The target is a DUF2591 domain-containing protein from Gammaproteobacteria.

Target sequence: MNVATLEGKELDYWMYKHACEVLENNGTKEEFESGYADGRFHFCEDKALLPDLLETYTINLQRLAGEWLASTSGHSYYADSPLVAANRLVIALRFGSNVEE

Starting minibinder: MSREEELLAQLRNLDERLAVNDAKYRAAAEEMEAGGEGDNSEAFERLLSRFRRVRQFLQFQRIFVKAQLRMRQERQ

Modelled complex:
Amino acid sequence: MNVATLEGKELDYWMYKHACEVLENNGTKEEFESGYADGRFHFCEDKALLPDLLETYTINLQRLAGEWLASTSGHSYYADSPLVAANRLVIALRFGSNVEE
Amino acid sequence: MSREEELLAQLRNLDERLAVNDAKYRAAAEEMEAGGEGDNSEAFERLLSRFRRVRQFLQFQRIFVKAQLRMRQERQ
Repeated sequence: MNVATLEGKELDYWMYKHACEVLENNGTKEEFESGYADGRFHFCEDKALLPDLLETYTINLQRLAGEWLASTSGHSYYADSPLVAANRLVIALRFGSNVEE
Repeated sequence: MSREEELLAQLRNLDERLAVNDAKYRAAAEEMEAGGEGDNSEAFERLLSRFRRVRQFLQFQRIFVKAQLRMRQERQ
């Protein structure tokens, strides 16, 4: 599946996979997994994530032609919302431009 | 200790580790500048790059600890 087309539950799933990799040795992973399984995390709709993602990955946001472009380190992704664009970019930085599941 | 208190303790621990890492970055950057364009500039750049990567890792962990706190607080 092309990362540029990820949205909704598919986008949330790949953010969840990335988060699980990072949280492995944190000690909070089990509660995180339970919350995700219960449908309580919606990363592509959680506006509180955006400032932290921009800072963490040094993401630049631009409004272009009625869309949002998120870019860093020579990589970029478009979406109708800046949060979706940033999530796509973060996933692509970890998994590349195509994901399978 | 309640689950919320555990998450807050994790957040404090991450903030402390970020502050230590940021202080190390600043000290290395100041030492590199004070030493001029000497033969150690490549070593300092590698060190600065390492501190930047550690910062990103800690910040990303912090994002999800904060998300877990929001989830629990919204259920209250």

All structures and binding effects described here were computed, not measured.

## Trial 1: Q10N+F64E+M71R

Binder Gln10 touched target Thr28, Phe64 lay against Ala19, Leu23, Phe32 and Phe43, and Met71 met Arg40 and Phe41. Replacing them was expected to reduce affinity, so the starting design remained the parent. No reliable pose emerged, perhaps because glutamate brought charge into a hydrophobic patch.

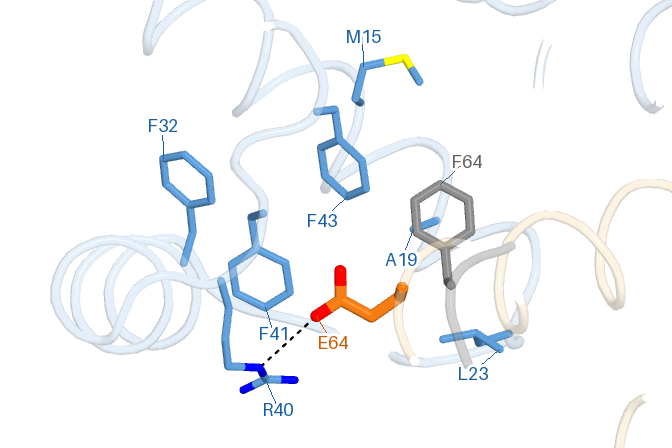
F64E near target Ala19, Leu23, Phe32 and Phe43, with the old side chain gray, the new one orange and target residues blue. Throughout, dashed lines are the polar contacts of just the one model drawn; the discussion ignores those that don't recur across predictions.

## Trial 2: Q59M+F60D+F64Q

On the binder's second helix, Gln59 touched target Thr56, Phe60 met His18, Val22 and Tyr57, and Phe64 covered the hydrophobic patch. These substitutions were expected to enhance affinity, and the variant became the parent.

In a shifted pose, Met59 kept the Thr56 contact, Asp60 hydrogen-bonded to target Tyr57, and Gln64 rested on Ala19, Val22 and Leu23. The new hydrogen bond may have helped offset the lost aromatic packing.

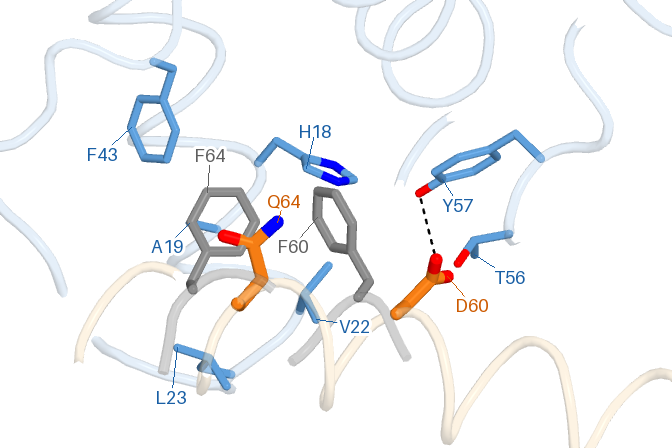
F60D+F64Q among target His18, Val22, Leu23 and Tyr57.

## Trial 3: Q61E+K66Y

Binder Gln61 leaned on target Val22, while Lys66 formed a salt bridge with Asp52. The pair was expected to reduce affinity sharply and was discarded. The binder could not be placed with confidence. Adding an acid while removing a positive charge plausibly suited this acidic surface poorly.

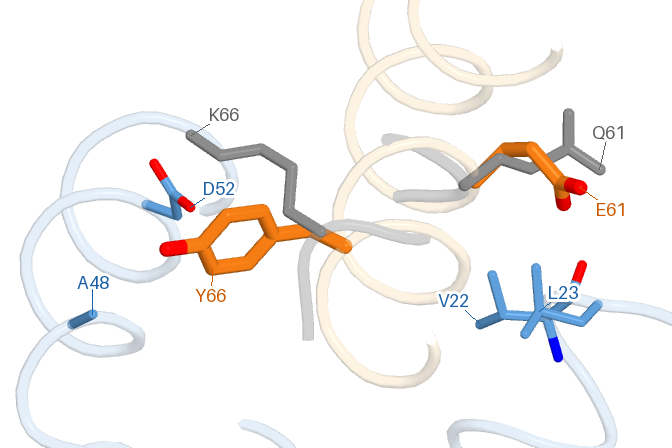
Q61E+K66Y overlaid on the parent's pose, near target Val22 and Asp52.

## Trial 4: Q56I+A67I+M71N

Binder Gln56 hydrogen-bonded to the backbone of target Thr56, Ala67 grazed Asp46, and Met71 contacted Arg40, Phe41 and Phe43. Enhanced affinity was predicted, and all three substitutions were carried forward.

Ile56 settled against target Tyr57 and Ile67 against Phe43, while Asn71 only brushed Arg40. Binder Asp60 also gained a salt bridge to target Arg94. Covering two aromatic residues with hydrophobic side chains may have outweighed the methionine's lost contacts.

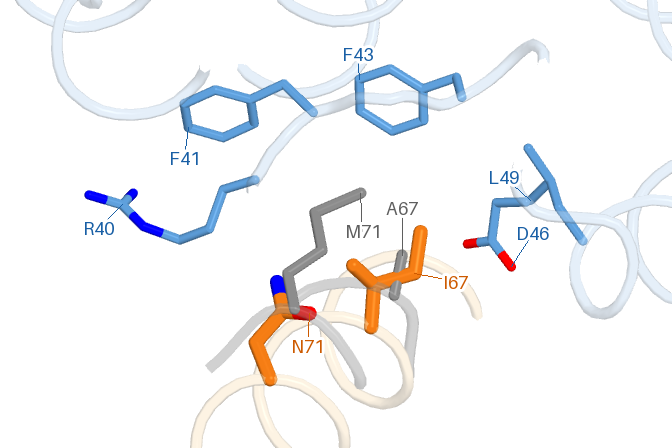
A67I+M71N beside target Arg40, Phe41, Phe43 and Asp46.

## Trial 5: D60S+K66M

Binder Asp60 engaged target Val22, Tyr57 and Arg94, and Lys66 paired with Asp52. This change was expected to reduce affinity greatly, so the parent stayed.

The binder adopted a different pose, with Ser60 hydrogen-bonded to target Asp46 and Met66 lacking a steady partner. The two charged residues had probably helped to orient the helix.

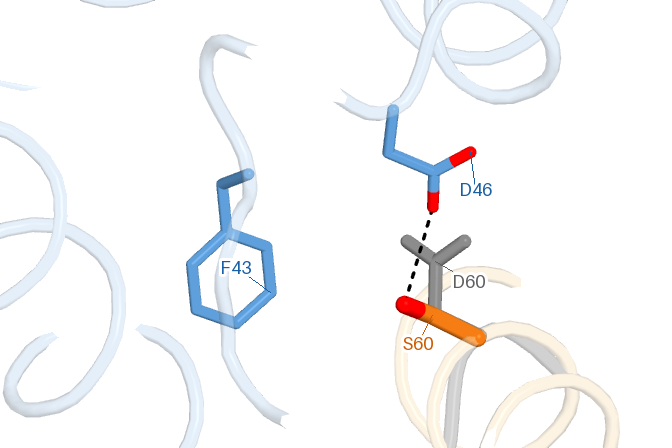
D60S near target Phe43 and Asp46, with the parent overlaid on the new pose.

## Trial 6: Q61Y+Q68S+R70K

Binder Gln61 touched target Val22, Gln68 skimmed Leu23, and Arg70 formed a salt bridge with Asp46. Predicted affinity fell steeply, and the variant was set aside without a dependable pose. Tyrosine might have crowded the Val22 contact, and lysine, though still positive, cannot reproduce arginine's hydrogen-bonding geometry.

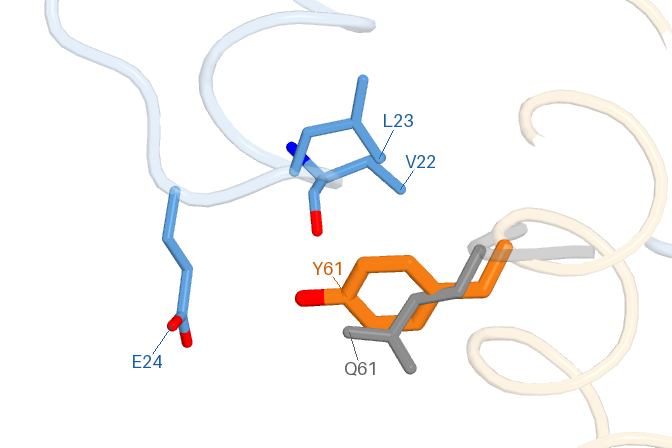
Q61Y overlaid on the parent's pose, beside target Val22, Leu23 and Glu24.

## Trial 7: I63E+N71Y

Binder Ile63 sat against target Asp52 and Thr56, while Asn71 just reached Arg40. The substitutions were expected to reduce affinity substantially and were dropped. The pose was uncertain, but repulsion between the new glutamate and target Asp52 was a plausible cause.

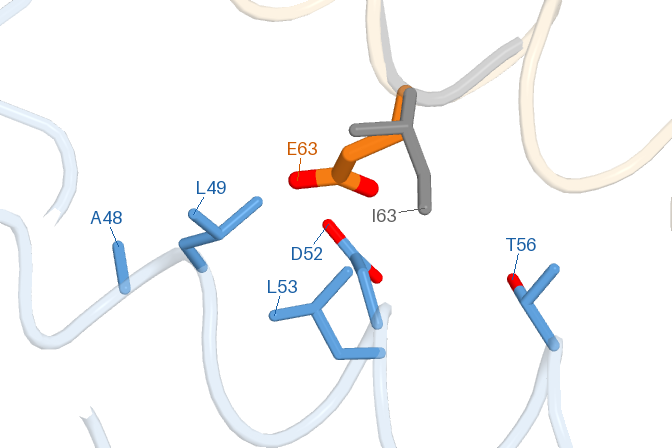
I63E overlaid on the parent's pose, near target Asp52, Leu53 and Thr56.

## Trial 8: Q61L+Q64T+I67V

Binder Gln61 met target Val22, Gln64 contacted Ala19, Val22 and Leu23, and Ile67 lay on Phe43. A large reduction in affinity was expected, leaving the parent in place. No convincing complex formed, possibly because the shorter threonine and valine could not reach the hydrophobic surface.

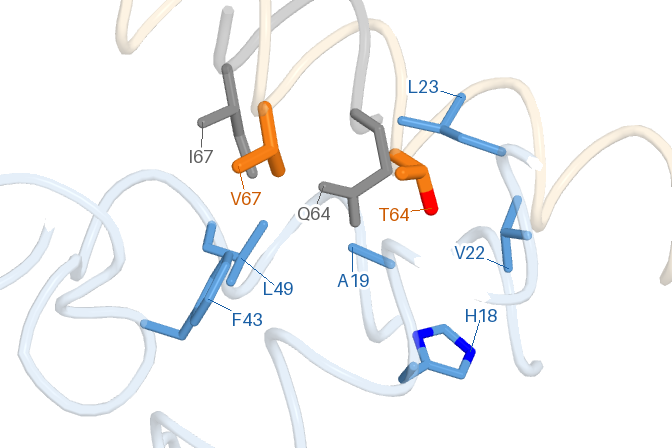
Q64T+I67V facing target Ala19, Val22, Leu23 and Phe43.

## Trial 9: I56Y+M59N+R75D

Binder Ile56 touched target Tyr57, Met59 lay along Glu55 and Thr56, and Arg75 bonded to Asp38. This combination was expected to reduce affinity markedly and was not kept. Its placement was unresolved. The changes may have disturbed packing around target Thr56 and Tyr57, or set an acid against Asp38.

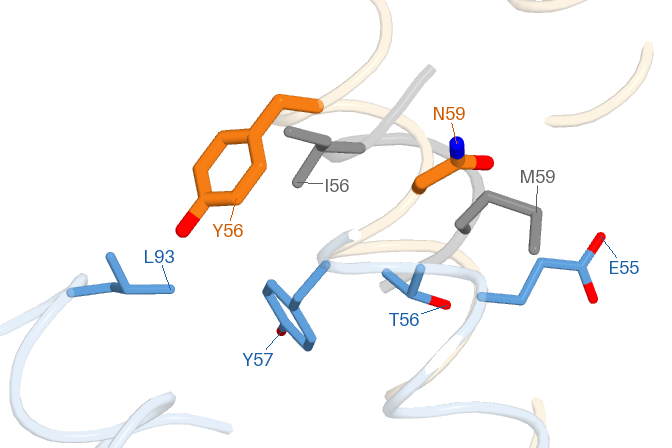
I56Y+M59N beside target Glu55, Thr56 and Tyr57.

## Trial 10: I63K+Q64V

Binder Ile63 contacted target Asp52 and Thr56, and Gln64 rested on Ala19, Val22 and Leu23. The parent was retained, since the variant's expected affinity was far lower.

No trustworthy pose was found. Although lysine could in principle pair with target Asp52, position 63 may be too enclosed for a charge, and branched valine may have fitted poorly at 64.

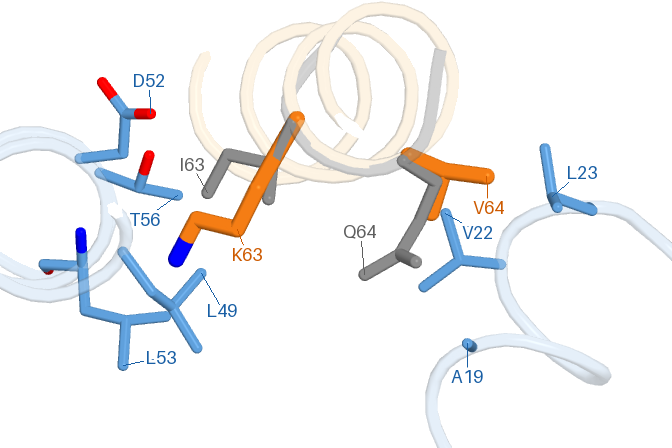
I63K+Q64V overlaid on the parent's pose, near target Ala19, Leu23, Asp52 and Thr56.

## Trial 11: M59Y+I67L+N71H

Binder Met59 touched target Glu55 and Thr56, Ile67 met Phe43, and Asn71 grazed Arg40. Together the substitutions were expected to reduce affinity heavily, and none was adopted. There was no reliable structure to explain why, though a rigid ring and a differently branched side chain could have spoiled the fit.

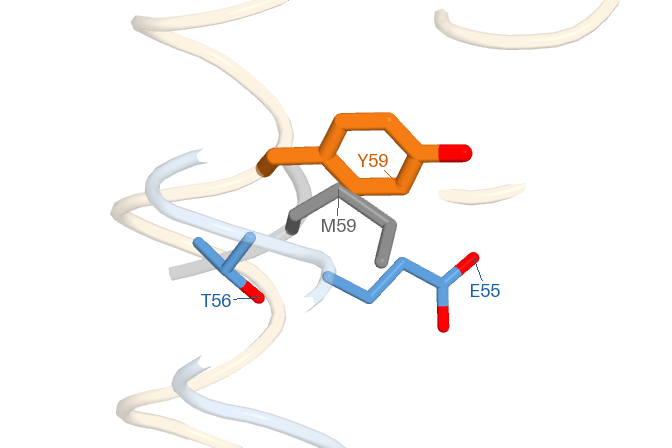
M59Y next to target Glu55 and Thr56.

## Trial 12: Q10M+Q64F

Gln10, on the binder's first helix, no longer had a steady contact, while Gln64 touched target Ala19, Val22 and Leu23. The pair was expected to enhance affinity and entered the parent.

Met10 found no lasting partner, but the restored Phe64 nestled against target His18, Ala19, Leu23 and Phe43. Binder Asp60 gained a hydrogen bond to His18 and lost its Arg94 salt bridge. Fuller coverage of the hydrophobic patch was a likely explanation, although neither substitution was tried alone.

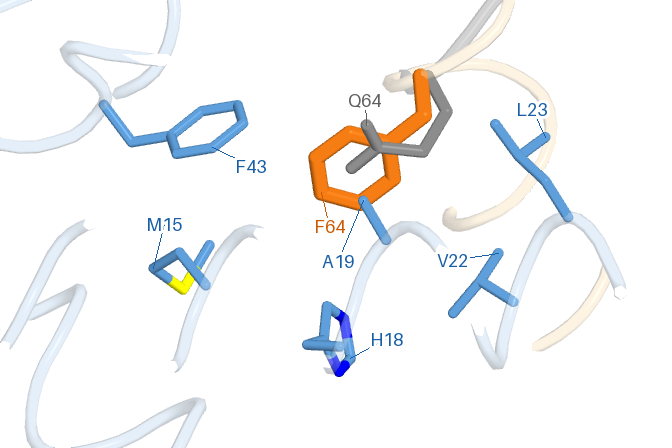
Q64F among target His18, Ala19, Leu23 and Phe43.

## Trial 13: Q61F+I63H+V65G

Binder Gln61 now hydrogen-bonded to the backbone of target Val22, Ile63 touched Asp52, and Val65 brushed Leu23. Computed affinity dropped far below the parent's, and the variant was rejected. Its pose was unclear. Phenylalanine's side chain cannot make that hydrogen bond, and glycine may have loosened the helix.

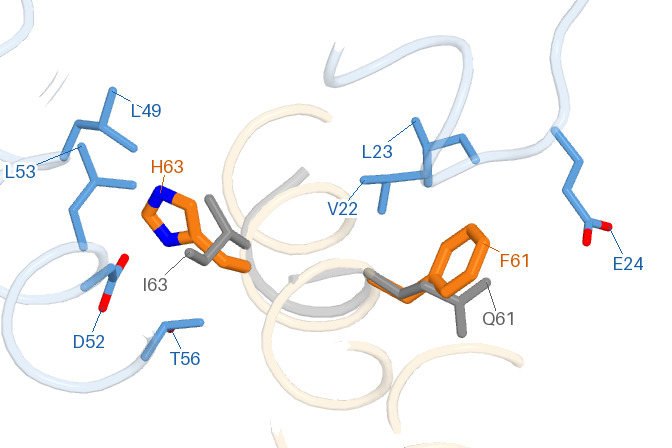
Q61F+I63H overlaid on the parent's pose, near target Val22, Leu23 and Asp52.

## Trial 14: F57Y+V65I+R72V

Binder Phe57 and Val65 made only glancing contact with target Val22 and Leu23, respectively, and Arg72 had no steady partner. Expected to enhance affinity, these substitutions were carried forward.

The binder's new Tyr57 hydrogen-bonded to target Glu24, Ile65 pressed against Leu23, and Val72 stayed unengaged. An added hydroxyl and an extra carbon seem to have made marginal positions useful.

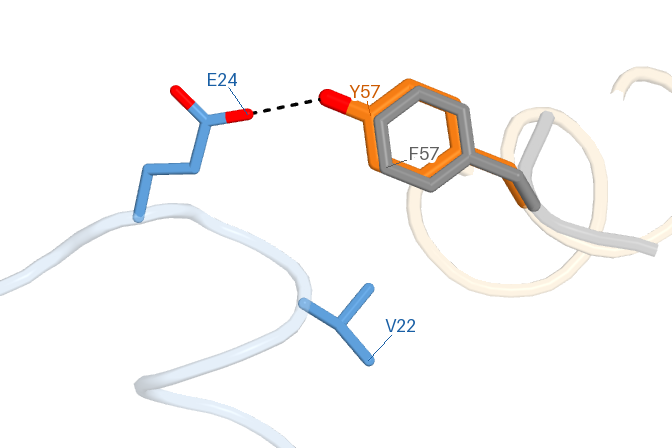
F57Y beside target Val22 and Glu24.

## Trial 15: L18I+R75Q

Binder Leu18 had no stable target contact. Arg75 formed a salt bridge and a backbone hydrogen bond with target Asp38, but also sat near the positive Arg40. Affinity was expected to remain about the same, and the parent was kept.

Neither new residue held a contact. Losing the attraction to Asp38 may have been balanced by relief of the repulsion from Arg40.

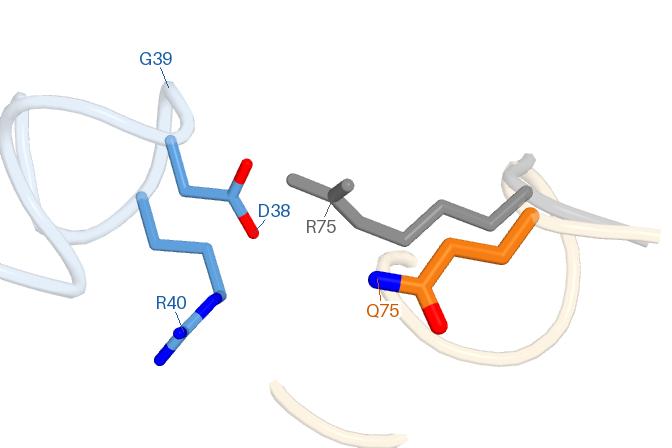
R75Q near target Asp38, Gly39 and Arg40.

## Trial 16: F64M+K66I+N71H

Binder Phe64 covered target His18, Ala19, Leu23 and Phe43, Lys66 paired with Asp52, and Asn71 rested on Arg40. The trio was expected to reduce affinity severely and was discarded. No credible pose remained, perhaps because aromatic packing and a salt bridge disappeared together.

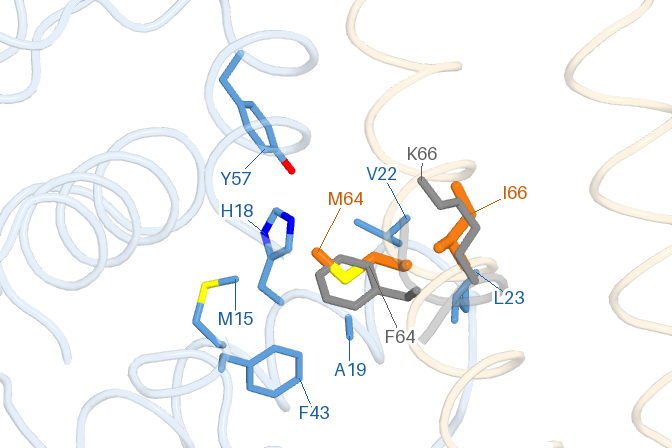
F64M+K66I with target His18, Ala19, Leu23 and Phe43.

## What this target wants

The best design came from trial 14 and accumulated the substitutions of trials 2, 4, 12 and 14. Its interface was confidently modelled, and its predicted affinity was far above that of the start.

Final sequence: MSREEELLAMLRNLDERLAVNDAKYRAAAEEMEAGGEGDNSEAFERLLSRFRRVRIYLMDQRIFIKIQLRNVQERQ

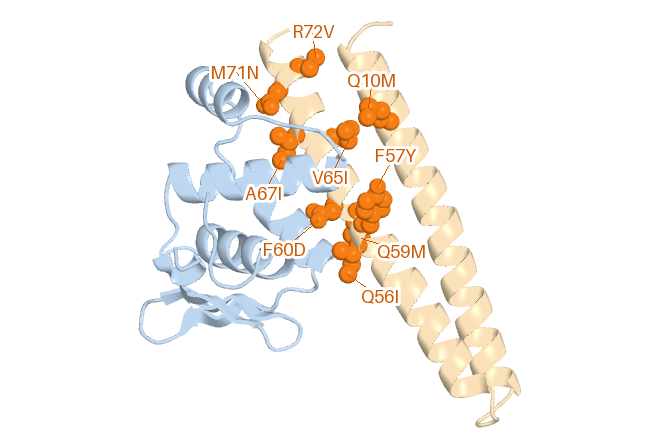
The final complex, with the target pale blue, the binder pale orange and side chains that differ from the start as orange spheres.

The predictions favored an interface carried by the binder's second helix, though every trial combined substitutions, so individual preferences are inferences. At its center were hydrophobic side chains: Phe64, Ile65 and Ile67 over the target's Ala19, Leu23 and Phe43 patch, and Ile56, Met59 and Ile63 along target Tyr57, Thr56 and Asp52. Glutamine was also tolerated at 64.

Around these, the predictions favored polar residues with specific partners: binder Asp60 with target His18 and Tyr57, Gln61 with the Val22 backbone, and binder Tyr57 with Glu24. Binder Lys66 and Arg70 supplied positive charge for target Asp52 and Asp46, whereas Arg75 appeared dispensable.

They disfavored combinations that put charge at binder position 63, glutamate or a short branched residue at 64, or a ring at 71, as well as those that replaced Gln61 or Lys66.